# Mutating a nanobody against a MaoC family dehydratase

The starting design is a nanobody (VHH) with no reliably predicted way of sitting on its target, a MaoC family dehydratase from the Terrabacteria group. Every structure and binding effect described here is computed rather than measured.

Target sequence: MQQGKTYQELNIGDRASLKKQITESDVFQFAAVSGDNNPLHLDEEYASRTRFQGRIAHGMLSASLISALIGTVLPGSGNIYVSQTLNFRAPVWFGDVIEAEVEVVEKMERFRVRLRTVCRNQDGVTVIDGEAIVLPPH

Starting nanobody: QVQLQESGGGLVQAGGSLRLSCAASGTILSDQHMGWYRQAPGKEREFVATIFNSGRTKYADSVKGRFTISRDNAKNTVYLQMNSLKPEDTAVYYCAVLSFFNPNYDYWGQGTQVTVSS

Folding the sequences together gives this model.
């Protein structure tokens, strides 16, 4: 098991990323586990009448990649995920490849660390931006 | 602020073709997309086609296989190639830039008339 970084081991500018293709199967599974059965995500006929003109993935499904990255890569295991802001900038279509990225931007008092968090699609379009506050081991 | 200028409308016989253009001034944001809508006399405005920032396109069922939307990013211009035109395609065609998340950033062109005679 790879141990995550401590507060002392983190440096401003440290970054990590991961990619995942968002599939129809992922969306249906997320709806099932989360209870978010909004027809915008599941019903093509309904979604085609919205301003999206078709089904989109849940914004929170894409955002979950940030959680995976924080919890398993940077800082990694052992940190406490304290808060997260999210701005949804573009829809995520079925089949899109989403890259989540985190970057250490501030080391704060009481061992808290502020991370810039962003998700982009395969065309470089930002679909989510925001910030996280985490509490790594110290 | 986005301003839209449509062109290319006119009178055409059934079976003919027209190409509409829509030039956009200003920056198209990542949460916006460009498309075409139309309104025939006595009917509500209806969706025709859209092209998303990703290049993905969507079409109304009534125009699939006959109309093609495309975009020239260098000119910030969207085109609607309309082939195999029918009298029921007669309408004012509007270019639009619509925001996914904020209707205050929806912009509409003035419209261009397309008339298809039998």
């Amino acid at each position: 098991m790879q141990q995550g970084k401590t507060y002392q081991e983190l440096n401003i500018g440290d970054r990590a990323s991961l990619k995942k293709q968002i599939t129809e199967s992922d969306v249906f599974q997320f709806a099932a586990v989360s209870g978010d059965n909004n027809p915008l995500h599941l019903d093509e006929e309904y979604a085609s009448r919205t301003r999206f003109q078709g089904r989109i993935a849940h914004g929170m499904l894409s955002a979950s990649l940030i959680s995976a990255l924080i919890g398993t890569v940077l800082p990694g295991s052992g940190n406490i995920y304290v808060s997260q802001t999210l701005n949804f900038r573009a829809p995520v279509w079925f089949g899109d490849v989403i890259e989540a990225e985190v970057e250490v931007v501030e080391k704060m008092e009481r061992f808290r660390v502020r991370l810039r968090t962003v998700c982009r699609n395969q065309d470089g379009v930002t679909v989510i931006d925001g910030e996280a506050i985490v509490l790594p081991p110290h | 602020q986005v301003q839209l200028q449509e062109s290319g409308g006119g009178l055409v016989q059934a079976g003919g073709s027209l190409r509409l253009s829509c030039a956009a001034s200003g920056t198209i944001l990542s949460d916006q997309h460009m498309g075409w809508y139309r309104q025939a006399p006595g009917k509500e405005r209806e969706f025709v086609a859209t092209i998303f920032n990703s290049g993905r396109t969507k079409y109304a069922d009534s125009v699939k296989g006959r109309f093609t939307i495309s975009r020239d990013n260098a000119k910030n211009t969207v085109y609607l190639q309309m082939n195999s035109l029918k009298p029921e395609d007669t309408a004012v065609y509007y270019c639009a830039v619509l925001s996914f998340f904020n209707p205050n950033y929806d912009y509409w062109g003035q419209g261009t008339q397309v008339t298809v005679s039998s």

Residues are numbered sequentially along each chain, not by an antibody scheme. Each design is made from the running best and compared with it.

## S54T and K58M

Mutating the nanobody's CDR2 loop with S54T and K58M decreases predicted affinity. Neither this design nor its parent has a dependable placement, so contacts cannot explain the result. The starting design remains the running best.

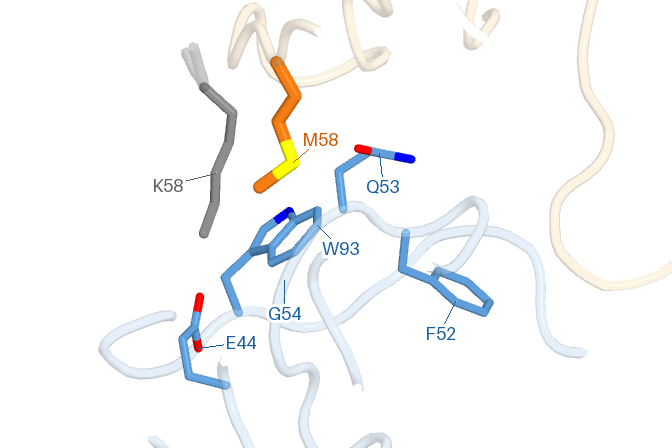
K58M is shown with the old side chain in gray, the new one in orange, and target residues, including F52, Q53 and W93, in blue. Dashes in these pictures mark polar contacts in a single prediction; some don't hold up in repeat predictions, and the text doesn't count them.

## S99E and D106W

With S99E and D106W in CDR3, predicted binding is weaker. The nanobody's position is still uncertain, and the effects of the two mutations cannot be separated. Both are dropped.

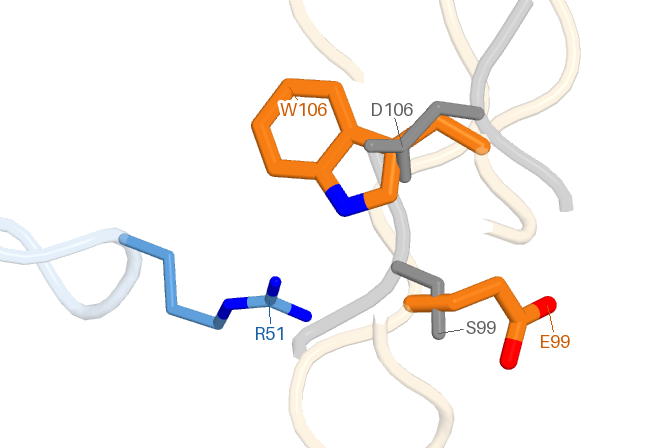
S99E and D106W are shown with target R51.

## H33F

H33F, in CDR1, brings a predicted gain and becomes the running best. The previously unplaced nanobody now has a defined pose, with its F33 resting against target R51. An aromatic ring can lie along an arginine's aliphatic stem or face its flat charged tip, and phenylalanine may do this better than the more polar histidine.

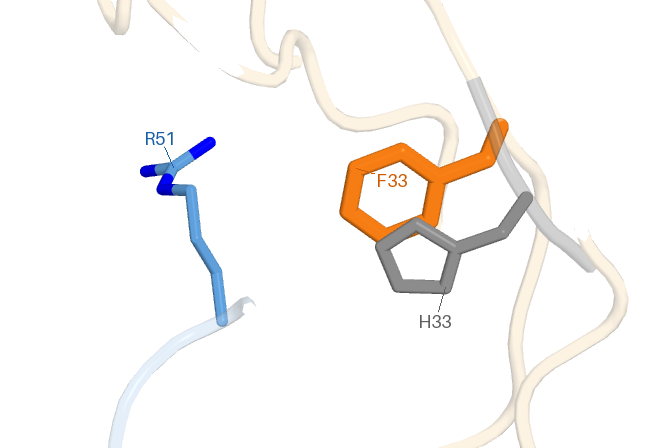
H33F is shown beside target R51.

## D31N and F33R

When D31N and F33R are made together in CDR1, predicted affinity falls. Nanobody D31 only grazes target R89, and N31 likewise only grazes R89 and A90. At position 33, ring packing gives way to hydrogen bonds with target Q53 and the backbone of R51, but the new arginine also puts a positive charge near R51. Repulsion and lost packing may outweigh those bonds, although D31N could contribute. Neither mutation is kept.

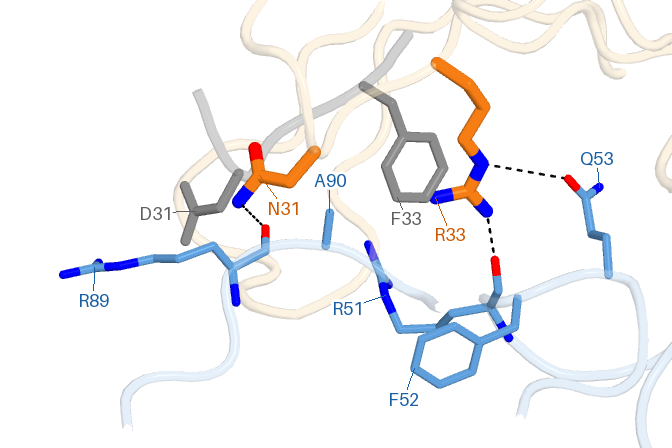
D31N and F33R are shown with target residues including R51, Q53, R89 and A90.

## L98E

The CDR3 mutation L98E gives a predicted loss and is discarded. Nanobody L98 makes only light contact with target R51, whereas E98 forms a salt bridge with it, so the contacts alone do not explain the outcome. One possibility is that stripping water from the carboxylate costs more than the ion pair repays.

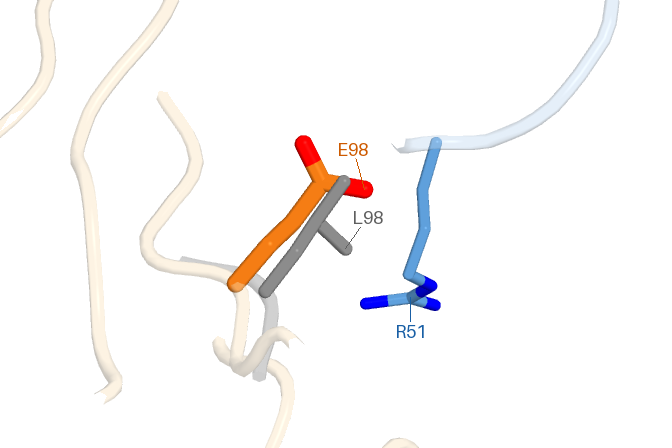
L98E is shown beside target R51.

## F33W

Enlarging the CDR1 ring with F33W weakens predicted binding. Where F33 lies against target R51, the tryptophan design can no longer be placed with confidence. Aromatic character alone seems insufficient, perhaps because the indole is too bulky. F33 stays.

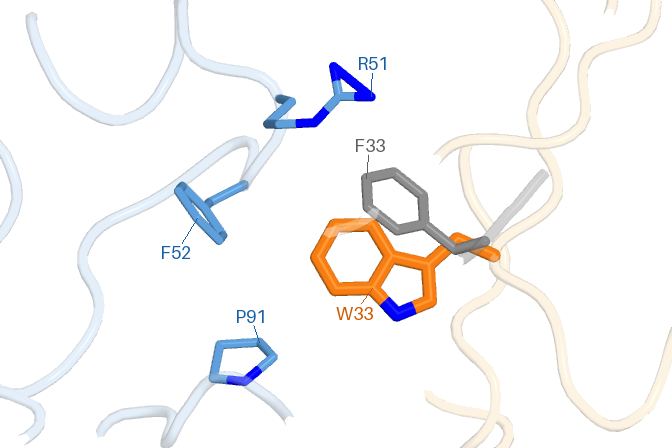
F33W is shown with target R51, F52 and P91.

## F33H and S99L

F33H restores the original histidine while S99L changes CDR3, and predicted affinity falls sharply. In the running best, nanobody F33 leans on target R51 and the backbone of S99 hydrogen-bonds to the same arginine. After the mutations, no reliable pose remains. Undoing H33F probably accounts for part of the loss, and leucine may add to it by disturbing the loop. Both mutations are dropped.

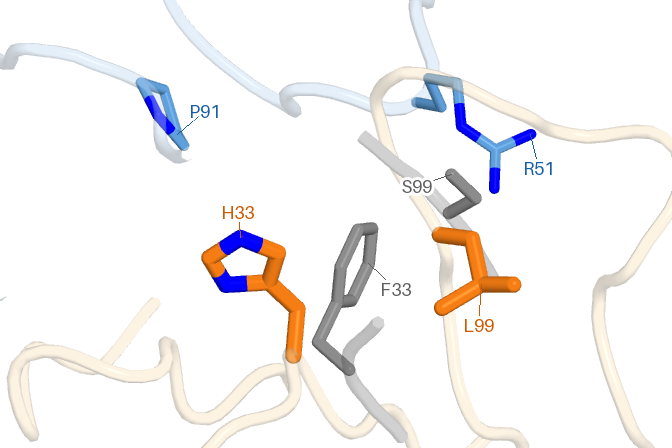
F33H and S99L are shown with target R51 and P91.

## F33D

F33D produces a large predicted loss. An aspartate might seem a natural partner for target R51, but the ring that lay against that arginine is gone and the pose becomes uncertain. Taken together, the variants at nanobody position 33 suggest a preference for a nonpolar ring of moderate size. The running best still carries only H33F.

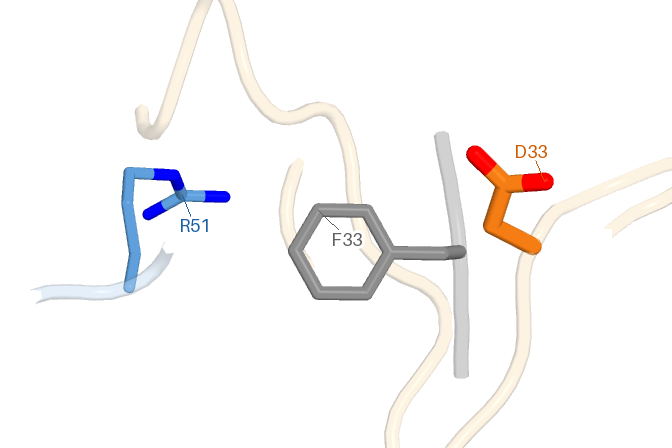
F33D is shown beside target R51.

## F100L

With F100L in CDR3, predicted affinity decreases. Like the phenylalanine, leucine nestles against target F52, A90 and P91. Elsewhere, however, nanobody K58 loses its hydrogen bond to the backbone of target Q53, and nanobody F101 loses contact with target F52. The larger ring may help seat the surrounding loops, and it is retained.

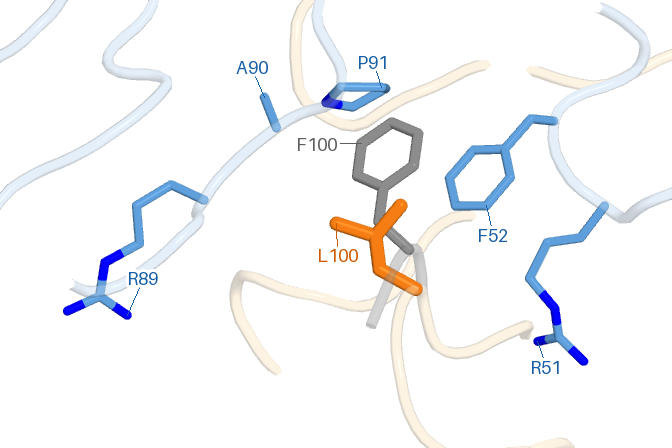
F100L is shown with target residues including F52, A90 and P91.

## F101N

At the next position, F101N increases predicted affinity and joins the running best. Nanobody F101 lies across target F52, F88, R89 and A90, whereas N101 hydrogen-bonds to the backbone of F88, a strand residue. Packing also appears elsewhere: nanobody D31 against target R89, nanobody F52 against the target's own F52, and nanobody L98 against target R51. A smaller, polar side chain may let the whole surface settle closer while satisfying a backbone group.

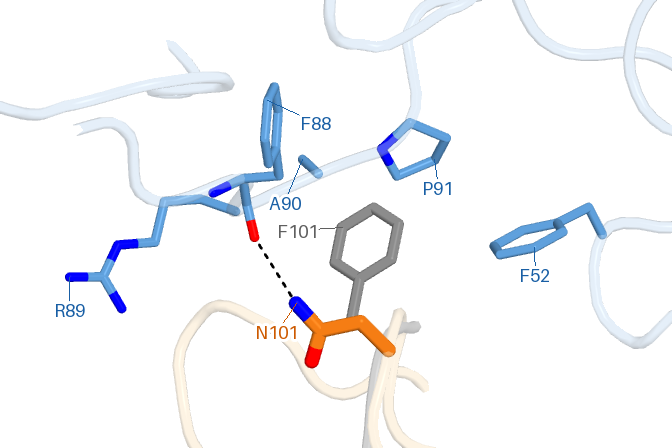
F101N is shown with target residues including F52, F88, R89 and A90.

## S54T

S54T now returns on its own, and predicted affinity rises substantially. Nanobody S54 only brushes target D123 and V125, while T54 sits against P91. In addition, nanobody N53 gains contact with target A90 and a hydrogen bond to the R89 backbone, and nanobody K58 gains a bond to the backbone of target F52.

Threonine's extra methyl group plausibly suits the nonpolar proline ring and steadies CDR2. The earlier design containing S54T also carried K58M and lacked a settled pose, either of which could have hidden this benefit. S54T is carried forward.

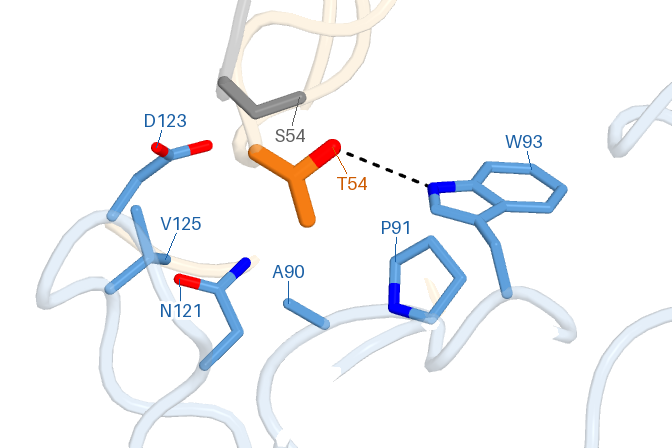
S54T is shown with target residues including P91, W93, D123 and V125.

## K58G

Removing a CDR2 side chain with K58G makes predicted binding weaker. Nanobody K58 hydrogen-bonds to the backbones of target F52 and Q53 and lies against Q53 and W93. Glycine keeps no lasting contact, and nanobody T54 also comes away from target P91. Lysine appears useful both for its amino tip, which can donate to backbone carbonyls, and for its long hydrocarbon stem. K58 stays.

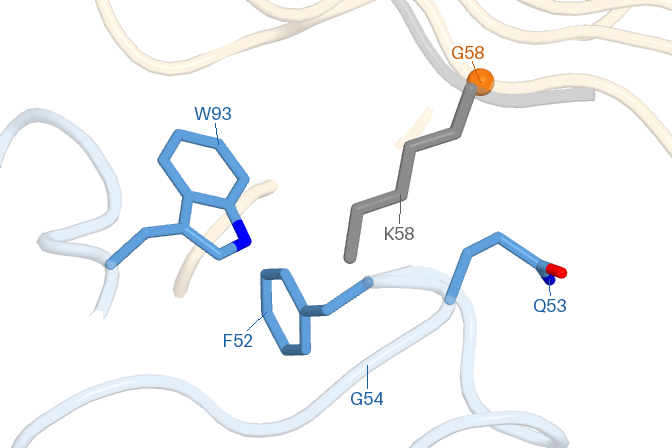
K58G is shown with target F52, Q53, G54 and W93.

## N53E

After N53E in CDR2, predicted binding is much weaker, and the mutation is discarded. Glutamate still touches target A90 but lacks the asparagine's hydrogen bond to the R89 backbone. Nanobody T54 also loses target P91, and nanobody K58 loses its bond to the target F52 backbone. An amide can donate a hydrogen bond where a carboxylate cannot, which may be what holds this loop in place.

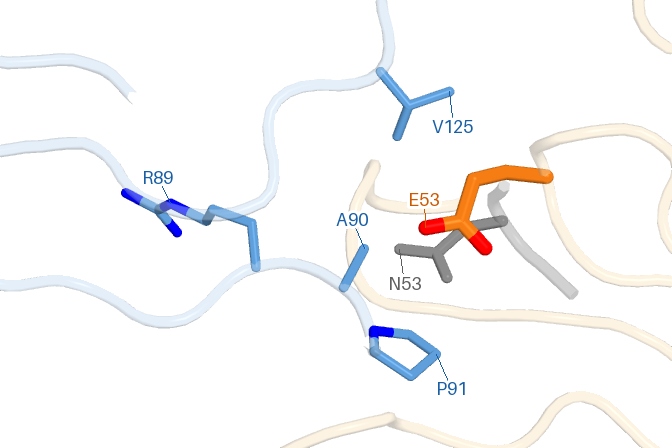
N53E is shown with target R89, A90, P91 and V125.

## R56K and T57I

The paired CDR2 mutations R56K and T57I yield a predicted gain, and both enter the running best. Nanobody K56 rests on target W93 just as R56 does, and position 57 makes no persistent target contact as either threonine or isoleucine. The contacts therefore leave the gain unexplained, and neither mutation can be credited separately.

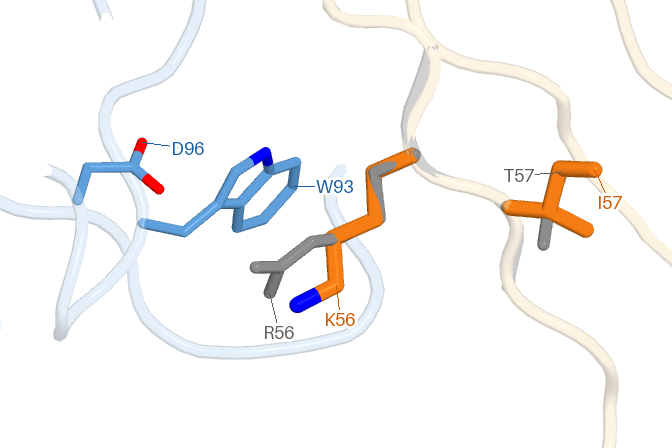
R56K and T57I are shown with target W93 and D96.

## N53I

N53I decreases predicted affinity greatly and is not kept. Isoleucine preserves the contact with target A90, but its side chain cannot hydrogen-bond to the R89 backbone. A charged and a nonpolar replacement thus lose the same bond and fare similarly, suggesting that the amide matters more here than the packing.

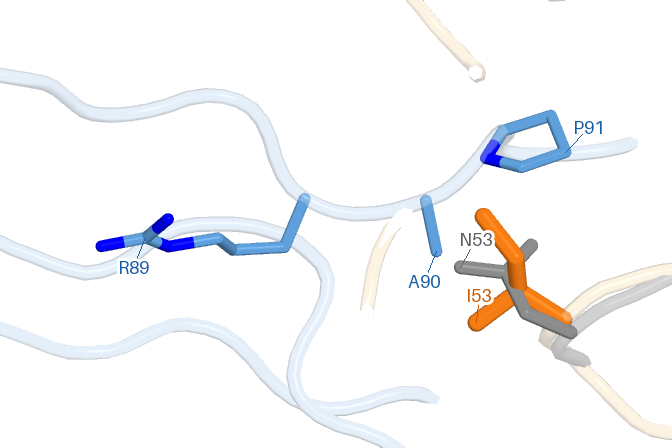
N53I is shown with target R89, A90 and P91.

## H33F, S54T, R56K, T57I and F101N together

The best design overall combines these five mutations. Its predicted binding is far stronger than that of the starting nanobody, and its interface is modelled with confidence.

Final nanobody: QVQLQESGGGLVQAGGSLRLSCAASGTILSDQFMGWYRQAPGKEREFVATIFNTGKIKYADSVKGRFTISRDNAKNTVYLQMNSLKPEDTAVYYCAVLSFNNPNYDYWGQGTQVTVSS

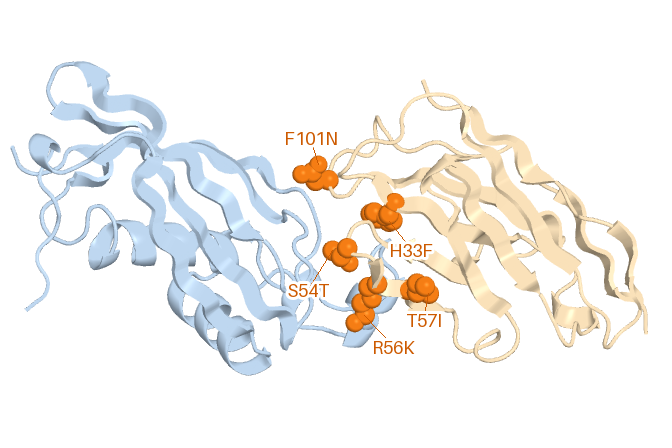
The final complex is shown with the target in pale blue, the nanobody in pale orange, and the side chains that differ from the start as orange spheres.

## What this target wants from a binder

The predictions favor a binder that covers a site made mostly of loops, around target R51 to Q53 and F88 to W93. Target R51 is a focal point: nanobody F33, F52 and L98 press against it, the S99 backbone hydrogen-bonds to it, and D106 supplies a salt bridge. Phenylalanine is the preferred side chain among those tried at position 33, and also at position 100, where it spans target F52 and F88 to P91.

The predictions also favor polar side chains that reach the target's backbone: nanobody N53 to target R89, N101 to target F88, and K58 to target F52 and Q53. Threonine suits nanobody position 54, where it meets target P91 and, in the final model, hydrogen-bonds to W93. Nanobody K56 and I57 are supported only as a pair. Nanobody D31 and framework residue F47 extend the interface onto target R89 and Q53, respectively.

The models argue against a charged or bulkier residue at nanobody position 33, a glutamate at 98 despite its salt bridge, and a return to phenylalanine at 101. They likewise disfavor giving up the amide at 53, the long lysine at 58 or the ring at 100.